Interviewer: The target is the NIF system FeS cluster assembly NifU N-terminal domain-containing protein.

Its sequence is: MNDLDQLYQQVILDHSRERHGSGALEAPDSTSHQVNPTCGDEVTLGVRVRDGRIEAVGWEGDGCSISQASISIMHDLVDGADLTTVARLEGDFDALMHSRGRGVDDSVLDELEDAAAFEGVSKYPNRIKCALLGWIALKDALLKAGVPLDAAKAD

The starting minibinder is: EPPPSPIMQYFMNLVRIYRKYYTDIDELTSRYGMSRRDFEMGEKTVERYQRRMRRMRERERERRRRRHHHQ

Modelled complex:
């Protein structure tokens, strides 16, 4: 394992403990509750949207370090971001998590910031579900709030 | 507040050495046996870590002021 891989593992551990955005959101526009049926990881996520922008995200949940780190990193990526940016980031992270450890373009990794630490996780199908749980909850919450993400990508 | 992990500290030190003593990233990476790409990704990770720690310290100071204000 090279030095960058070790650094990325530490980023995941740090975020899993820091839990950015954890806590119930006051007066959310909508909420989503998602469960990974394979391992029982779960999240309840609330969102507020203002002027086409995520004003705030809050979440509560229990799960493995992968799911918790991913949600913490997602919070930092989307907090204050416009919905077009959120849609691009969701698509980029989905592409990373389906890359099977082969990676994505470096410009995409730059946009993903700390979520780039998840490249190695993409080799493990059961971990992919953990990593995507928060993003699934965010997409559902935004749909319920009437502002679904319209990602123009081939699925 | 725990200190940075050994691997985070290693990358923080490497970035500090680069900024102080080198103008050419290839000279640094050749000396330390790290690819240019790995150094650049590590540098960005260190910068995000430092910003994150500053924000966390600021939020904790604000929480303490608010608790004292309510009491």
């Amino acid at each position: 394992m090279n030095d960058l891989d070790q650094l990325y593992q530490q980023v995941i551990l740090d975020h899993s403990r820091e839990r950015h955005g954890s806590g119930a959101l006051e007066a959310p526009d909508s909420t989503s509750h998602q469960v990974n049926p394979t391992c029982g990881d779960e999240v309840t996520l609330g969102v507020r949207v203002r002027d086409g922008r995520i004003e705030a995200v809050g979440w509560e949940g229990d799960g493995c370090s992968i799911s918790q780190a991913s949600i913490s990193i997602m919070h930092d990526l989307v907090d204050g971001a416009d919905l077009t940016t959120v849609a691009r980031l969701e698509g980029d992270f989905d592409a990373l998590m389906h890359s099977r450890g082969r990676g994505v373009d470096d410009s995409v990794l730059d946009e993903l910031e700390d979520a780039a630490a998840f490249e190695g996780v993409s080799k493990y199908p059961n971990r992919i579900k953990c990593a995507l749980l928060g993003w699934i909850a965010l997409k559902d919450a935004l749909l319920k709030a009437g502002v679904p993400l319209d990602a123009a990508k081939a699925d | 507040e725990p200190p940075p992990s050994p691997i985070m500290q290693y990358f923080m030190n490497l970035v500090r050495i680069y900024r102080k003593y080198y103008t050419d990233i290839d000279e640094l990476t050749s000396r330390y046996g790290m690819s240019r790409r790995d150094f650049e990704m590590g540098e960005k990770t260190v910068e995000r870590y430092q910003r994150r720690m500053r924000r966390m310290r600021e939020r904790e100071r604000e929480r303490r002021r608010r608790r004292h204000h309510h009491q």

Designer: All structures and outcomes here are computed, and none is confirmed by experiment.

Interviewer: Would S5E with K44A be expected to hurt how this binder sticks to the target?

Designer: Yes, it's predicted to hurt badly. In the baseline, binder loop residue S5 hydrogen-bonds to target Q10, and K44 on binder helix 3 forms a salt bridge with target D110. The variant has no reliable placement. Both swaps make the binder more negative against an acidic surface, which may matter, but their effects can't be separated.

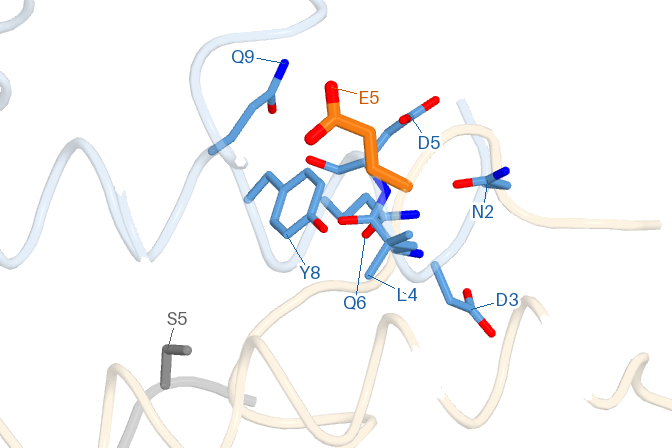
S5E overlaid on the baseline pose near target D3, D5 and Q6, with the old side chain gray, the new one orange and target residues blue. Each close-up shows one of several predicted models, with close polar atoms joined by dashes; the discussion ignores those that don't recur across predictions.

Interviewer: So if I introduce I7Y and F11N, does predicted binding go down?

Designer: Yes, it's expected to drop sharply. On binder helix 1, I7 lies against target D3, Q6, L7 and Q10, and F11 against D3 and L7. With both swapped, the binding position is uncertain. A bulky tyrosine and a small polar asparagine plausibly spoil the hydrophobic cover over target L7.

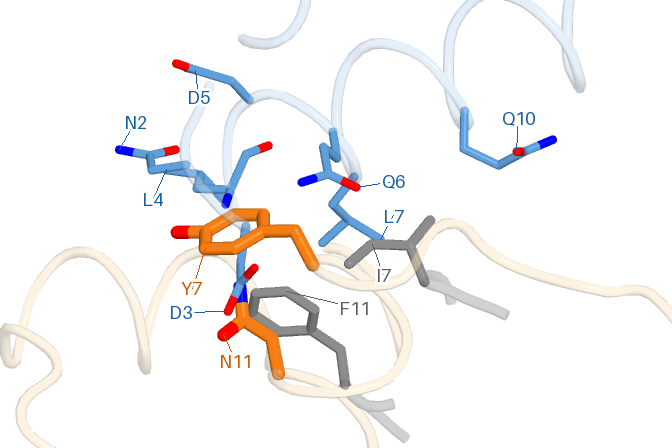
I7Y and F11N overlaid on the baseline pose near target D3, Q6, L7 and Q10.

Interviewer: Is the computed effect of D38L with R48I on affinity positive, negative, or null?

Designer: Strongly negative, as modelled. On binder helix 3, D38 hydrogen-bonds to target N2 and touches L4, while R48 meets target E113 and pairs with D114. Neither hydrophobic replacement can make those polar interactions. No trustworthy pose emerges, and either swap could be responsible.

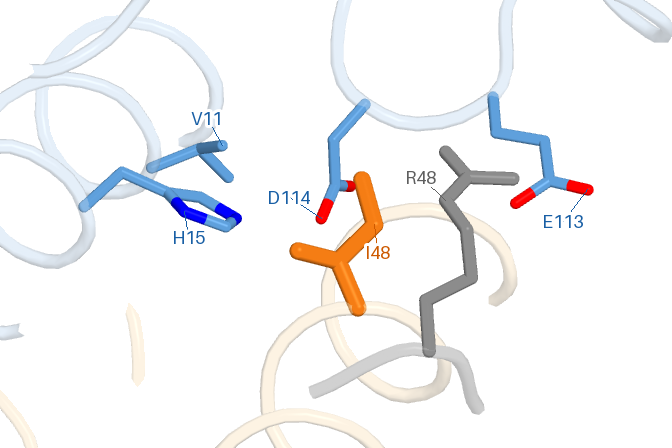
R48I overlaid on the baseline pose near target E113 and D114.

Interviewer: Would I7H alone hurt predicted binding?

Designer: Yes, it's predicted to hurt a great deal. Histidine touches and hydrogen-bonds to target Q6, but gives up isoleucine's contacts with target D3, L7 and Q10. The new bond apparently can't replace that broad, snug packing.

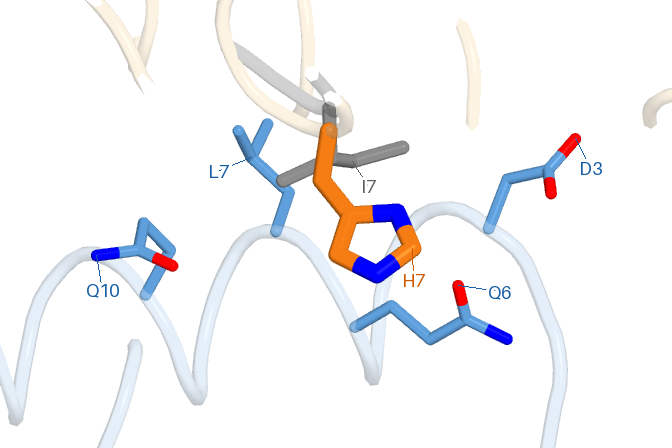
I7H beside target D3, Q6, L7 and Q10.

Interviewer: If I introduce R55A, does modelled binding go down?

Designer: No, it should hold steady. R55 on binder helix 3 only grazes target D76, so there seems little to lose. Alanine makes no lasting contact, and binder Y10 picks up target D3. The baseline stays unchanged.

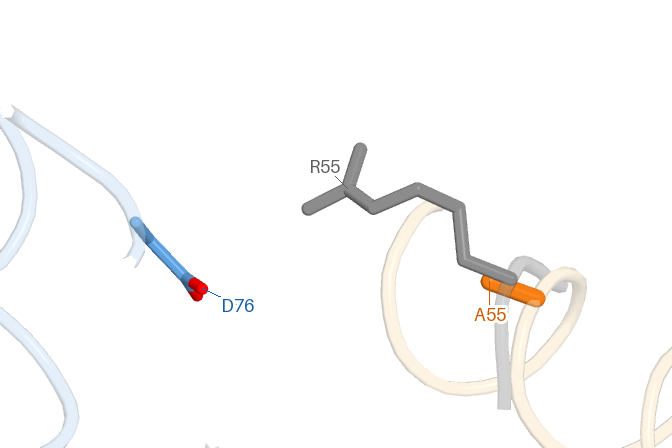
R55A beside target D76.

Interviewer: Is the predicted effect of R48N with E62R positive, negative, or null?

Designer: Essentially null, so neither is adopted here. Binder N48 still meets target E113 but loses the D114 salt bridge, while position 62, further along helix 3, has no stable contact either way. Binder Y10, K44 and M56 gain packing against target D3, D110 and H20, respectively. Binder S5 loses its hydrogen bond to target Q10, and M41 its contact with target D106. The gains and losses may cancel.

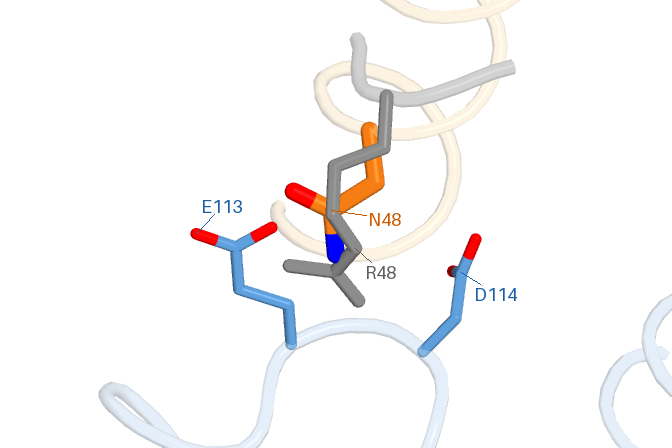
R48N beside target E113 and D114.

Interviewer: Would F11K with M56K be expected to weaken the binder's hold?

Designer: Yes, the predicted loss is large. Binder F11 normally covers target D3 and L7, and M56 on helix 3 rests against target E18. The variant can't be placed with confidence. Extra positive charge seems no substitute for that packing, even near acidic residues, though neither swap is tested alone.

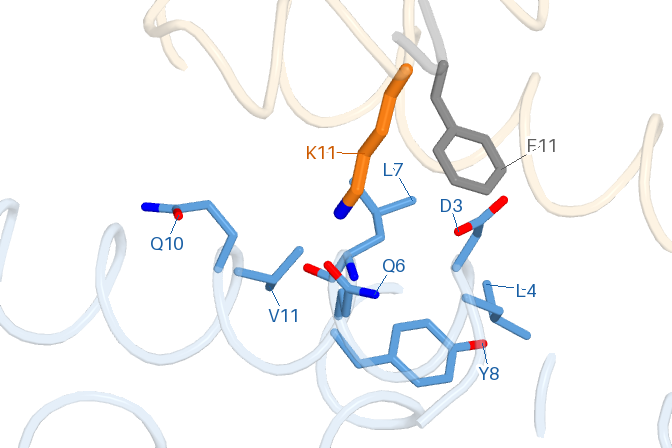
F11K overlaid on the baseline pose near target D3, L4 and L7.

Interviewer: So if I introduce Y49N, does predicted binding fall?

Designer: Yes, it's computed to fall steeply. Y49 on binder helix 3 merely brushes target D14, yet the variant has no dependable pose. The contacts don't explain this. The ring might support the binder's own structure, but that is conjecture.

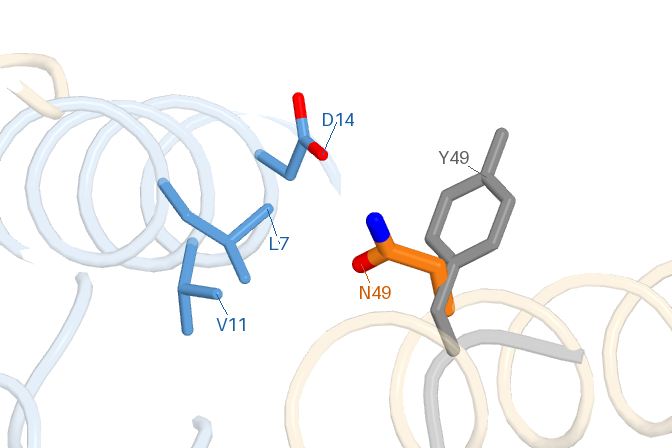
Y49N overlaid on the baseline pose near target L7, V11 and D14.

Interviewer: Is the modelled effect of G42L positive, negative, or null?

Designer: Negative, by prediction. G42 on binder helix 3 sits just within reach of target L4 and L7. Leucine presses against L7, and binder F11 gains target Q6. However, binder S5 loses packing with target Q10, and I7 with target D3 and Q6. The added bulk may nudge helix 1 out of its seat.

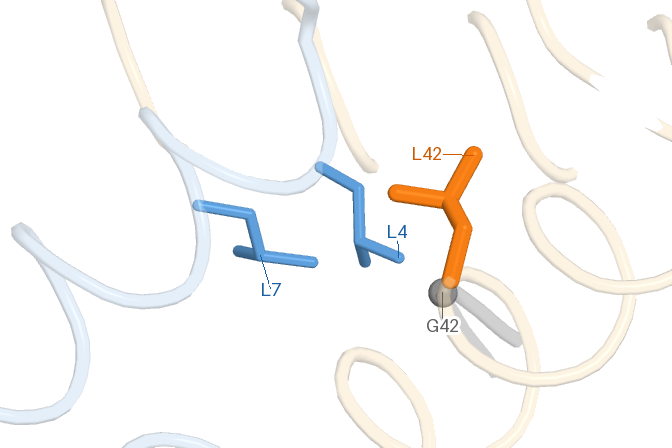
G42L beside target L4 and L7.

Interviewer: Would Q50L hurt predicted binding?

Designer: No, no real effect is expected. Neither side chain at this position on binder helix 3 holds a contact with the target. The starting design remains the baseline.

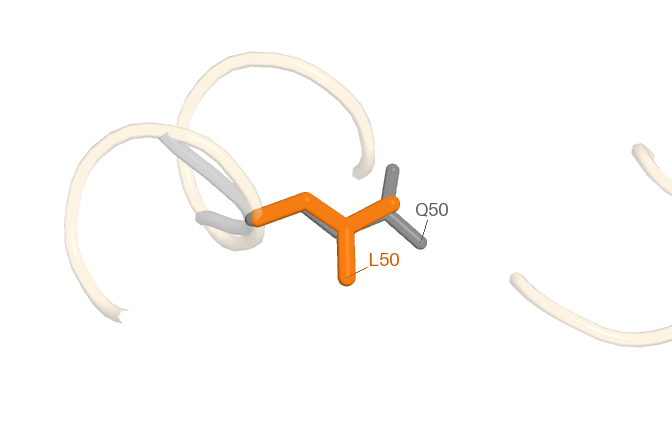
Q50L, with no target residue near enough to draw.

Interviewer: If I introduce M41R together with Q50L, does computed binding go down?

Designer: No, it's predicted to go up, and both swaps enter the baseline. M41 on binder helix 3 touches target L4 and D106. Arginine keeps L4, trades D106 for L109 and forms a salt bridge with target D110. Its long stem and charged tip appear to suit leucines bordered by acids. Binder L50 still makes no stable contact and is neutral alone, so M41R probably supplies the gain.

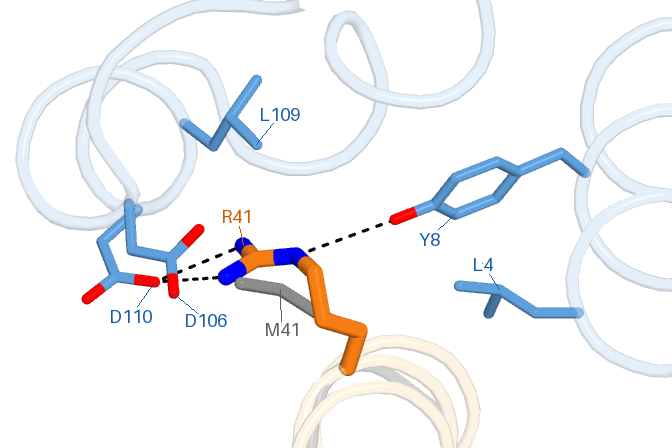
M41R beside target L4, D106, L109 and D110.

Interviewer: Is the effect of M56L on predicted affinity positive, negative, or null?

Designer: Negative, as computed. Leucine loses methionine's contact with target E18, and binder R52 stops packing against E18 too. A shorter, branched side chain probably lacks the reach and flexibility needed here.

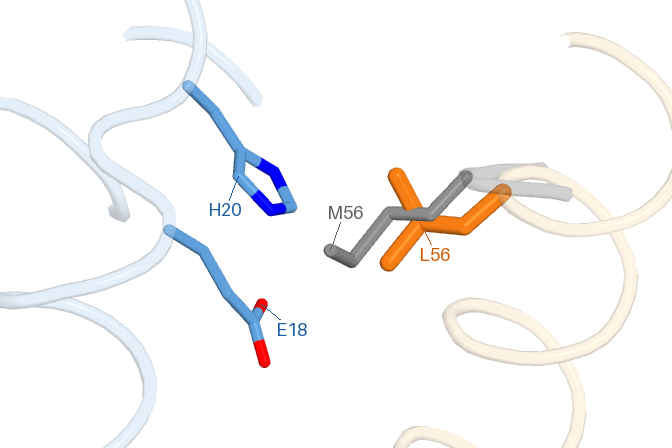
M56L beside target E18 and H20.

Interviewer: Would F11I with R52M hurt the modelled binding?

Designer: Yes, it's predicted to hurt severely. R52 on binder helix 3 lies against target H15, E18 and H20, with salt bridges to E18 and D114. Methionine has no charge to offer, and isoleucine removes the binder's ring over target D3 and L7. No convincing pose results, and the blame can't be divided.

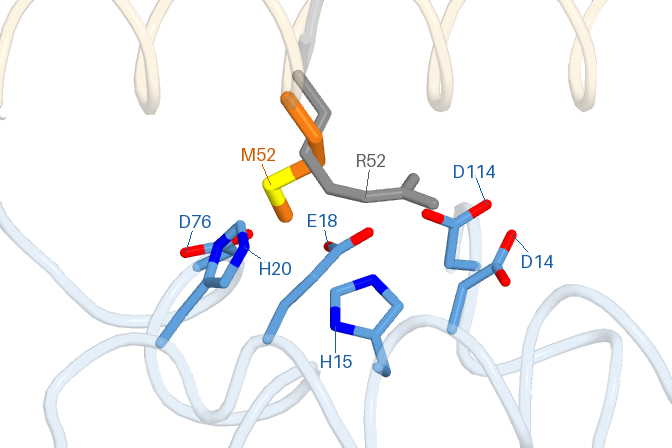
R52M overlaid on the baseline pose near target H15, E18, H20 and D114.

Interviewer: And if I introduce only R52Y, does predicted binding go down?

Designer: Yes, it's expected to drop a long way. Tyrosine touches and hydrogen-bonds to target H20, but the salt bridges vanish and the binder shifts. Binder R41 gains a bridge to target D106, while I7 loses target D3 and M56 loses target E18. This suggests that R52's charge helps anchor the whole arrangement.

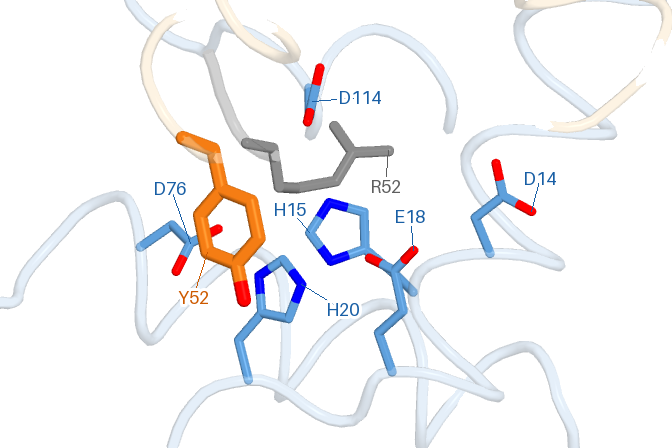
R52Y beside target H15, E18, H20 and D114.

Interviewer: Is the computed effect of R48N alone positive, negative, or null?

Designer: Positive, by prediction, so it joins the baseline. Asparagine keeps target E113 and releases D114. Binder R37 gains a salt bridge to target E119, and M56 reaches target H20. Binder K44 now packs against target D110 instead of bridging to it, and R52 loses its packing with target E18.

The smaller residue may let helix 3 settle more favorably. The earlier neutral variant with R48N includes E62R and lacks M41R and Q50L, so the benefit seems to depend on context.

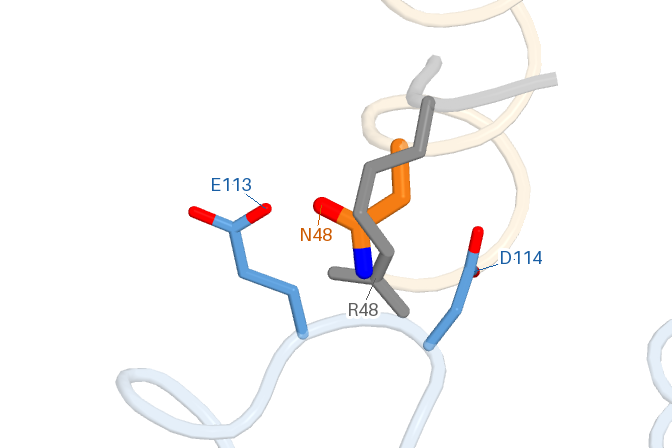
R48N beside target E113 and D114.

Interviewer: Would I7F be expected to hurt how the binder sticks?

Designer: Yes, it's predicted to hurt greatly. Phenylalanine keeps target D3 and Q6 but loses L7 and Q10. A new hydrogen bond from binder Y10 to target D3 and a salt bridge from binder R52 to target D14 don't compensate. As with histidine, a flat ring seems to fit poorly where branched isoleucine sits.

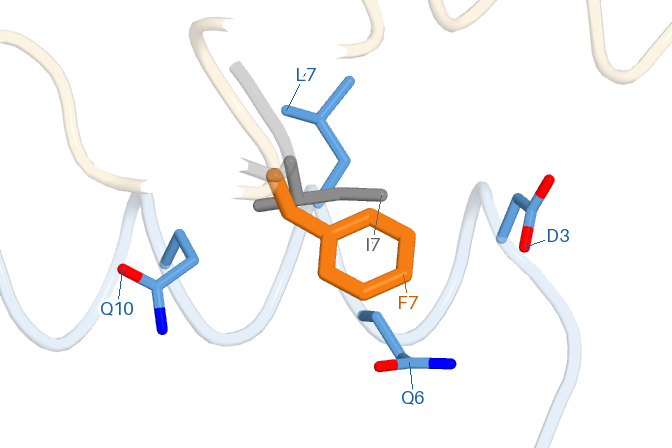
I7F beside target D3, Q6, L7 and Q10.

Interviewer: Which design comes out best overall?

Designer: The one carrying M41R, R48N and Q50L. It is predicted to bind far better than the start, with a confidently modelled interface.

Its sequence is: EPPPSPIMQYFMNLVRIYRKYYTDIDELTSRYGMSRRDFERGEKTVENYLRRMRRMRERERERRRRRHHHQ

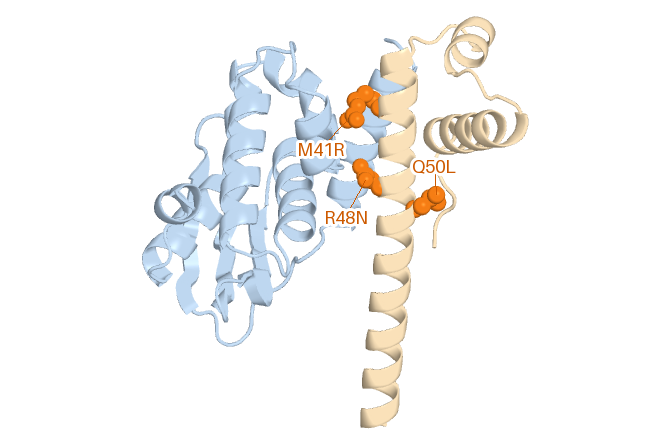
The final complex, with the target pale blue, the binder pale orange, and the M41R, R48N and Q50L side chains as orange spheres.

Interviewer: What does this target want from a binder?

Designer: The predictions favor hydrophobic packing around target L4 and L7, with well-placed positive charges on the nearby acidic surface. On binder helix 1, that means branched I7 and probably aromatic F11, although F11 is only ever swapped alongside another residue.

On binder helix 3, they favor arginine at 41 to span the target's leucines and D110, arginine at 52 to bridge target E18 and D114, and flexible methionine at 56. Small, polar asparagine suits position 48 in this background, and Y49 is worth keeping despite its scant contact.

They argue against rings at binder position 7, bulk at 42, uncharged residues at 52 and leucine at 56. A new hydrogen bond or salt bridge is unlikely to pay off if it costs the packing around target L7 or the anchor at binder R52.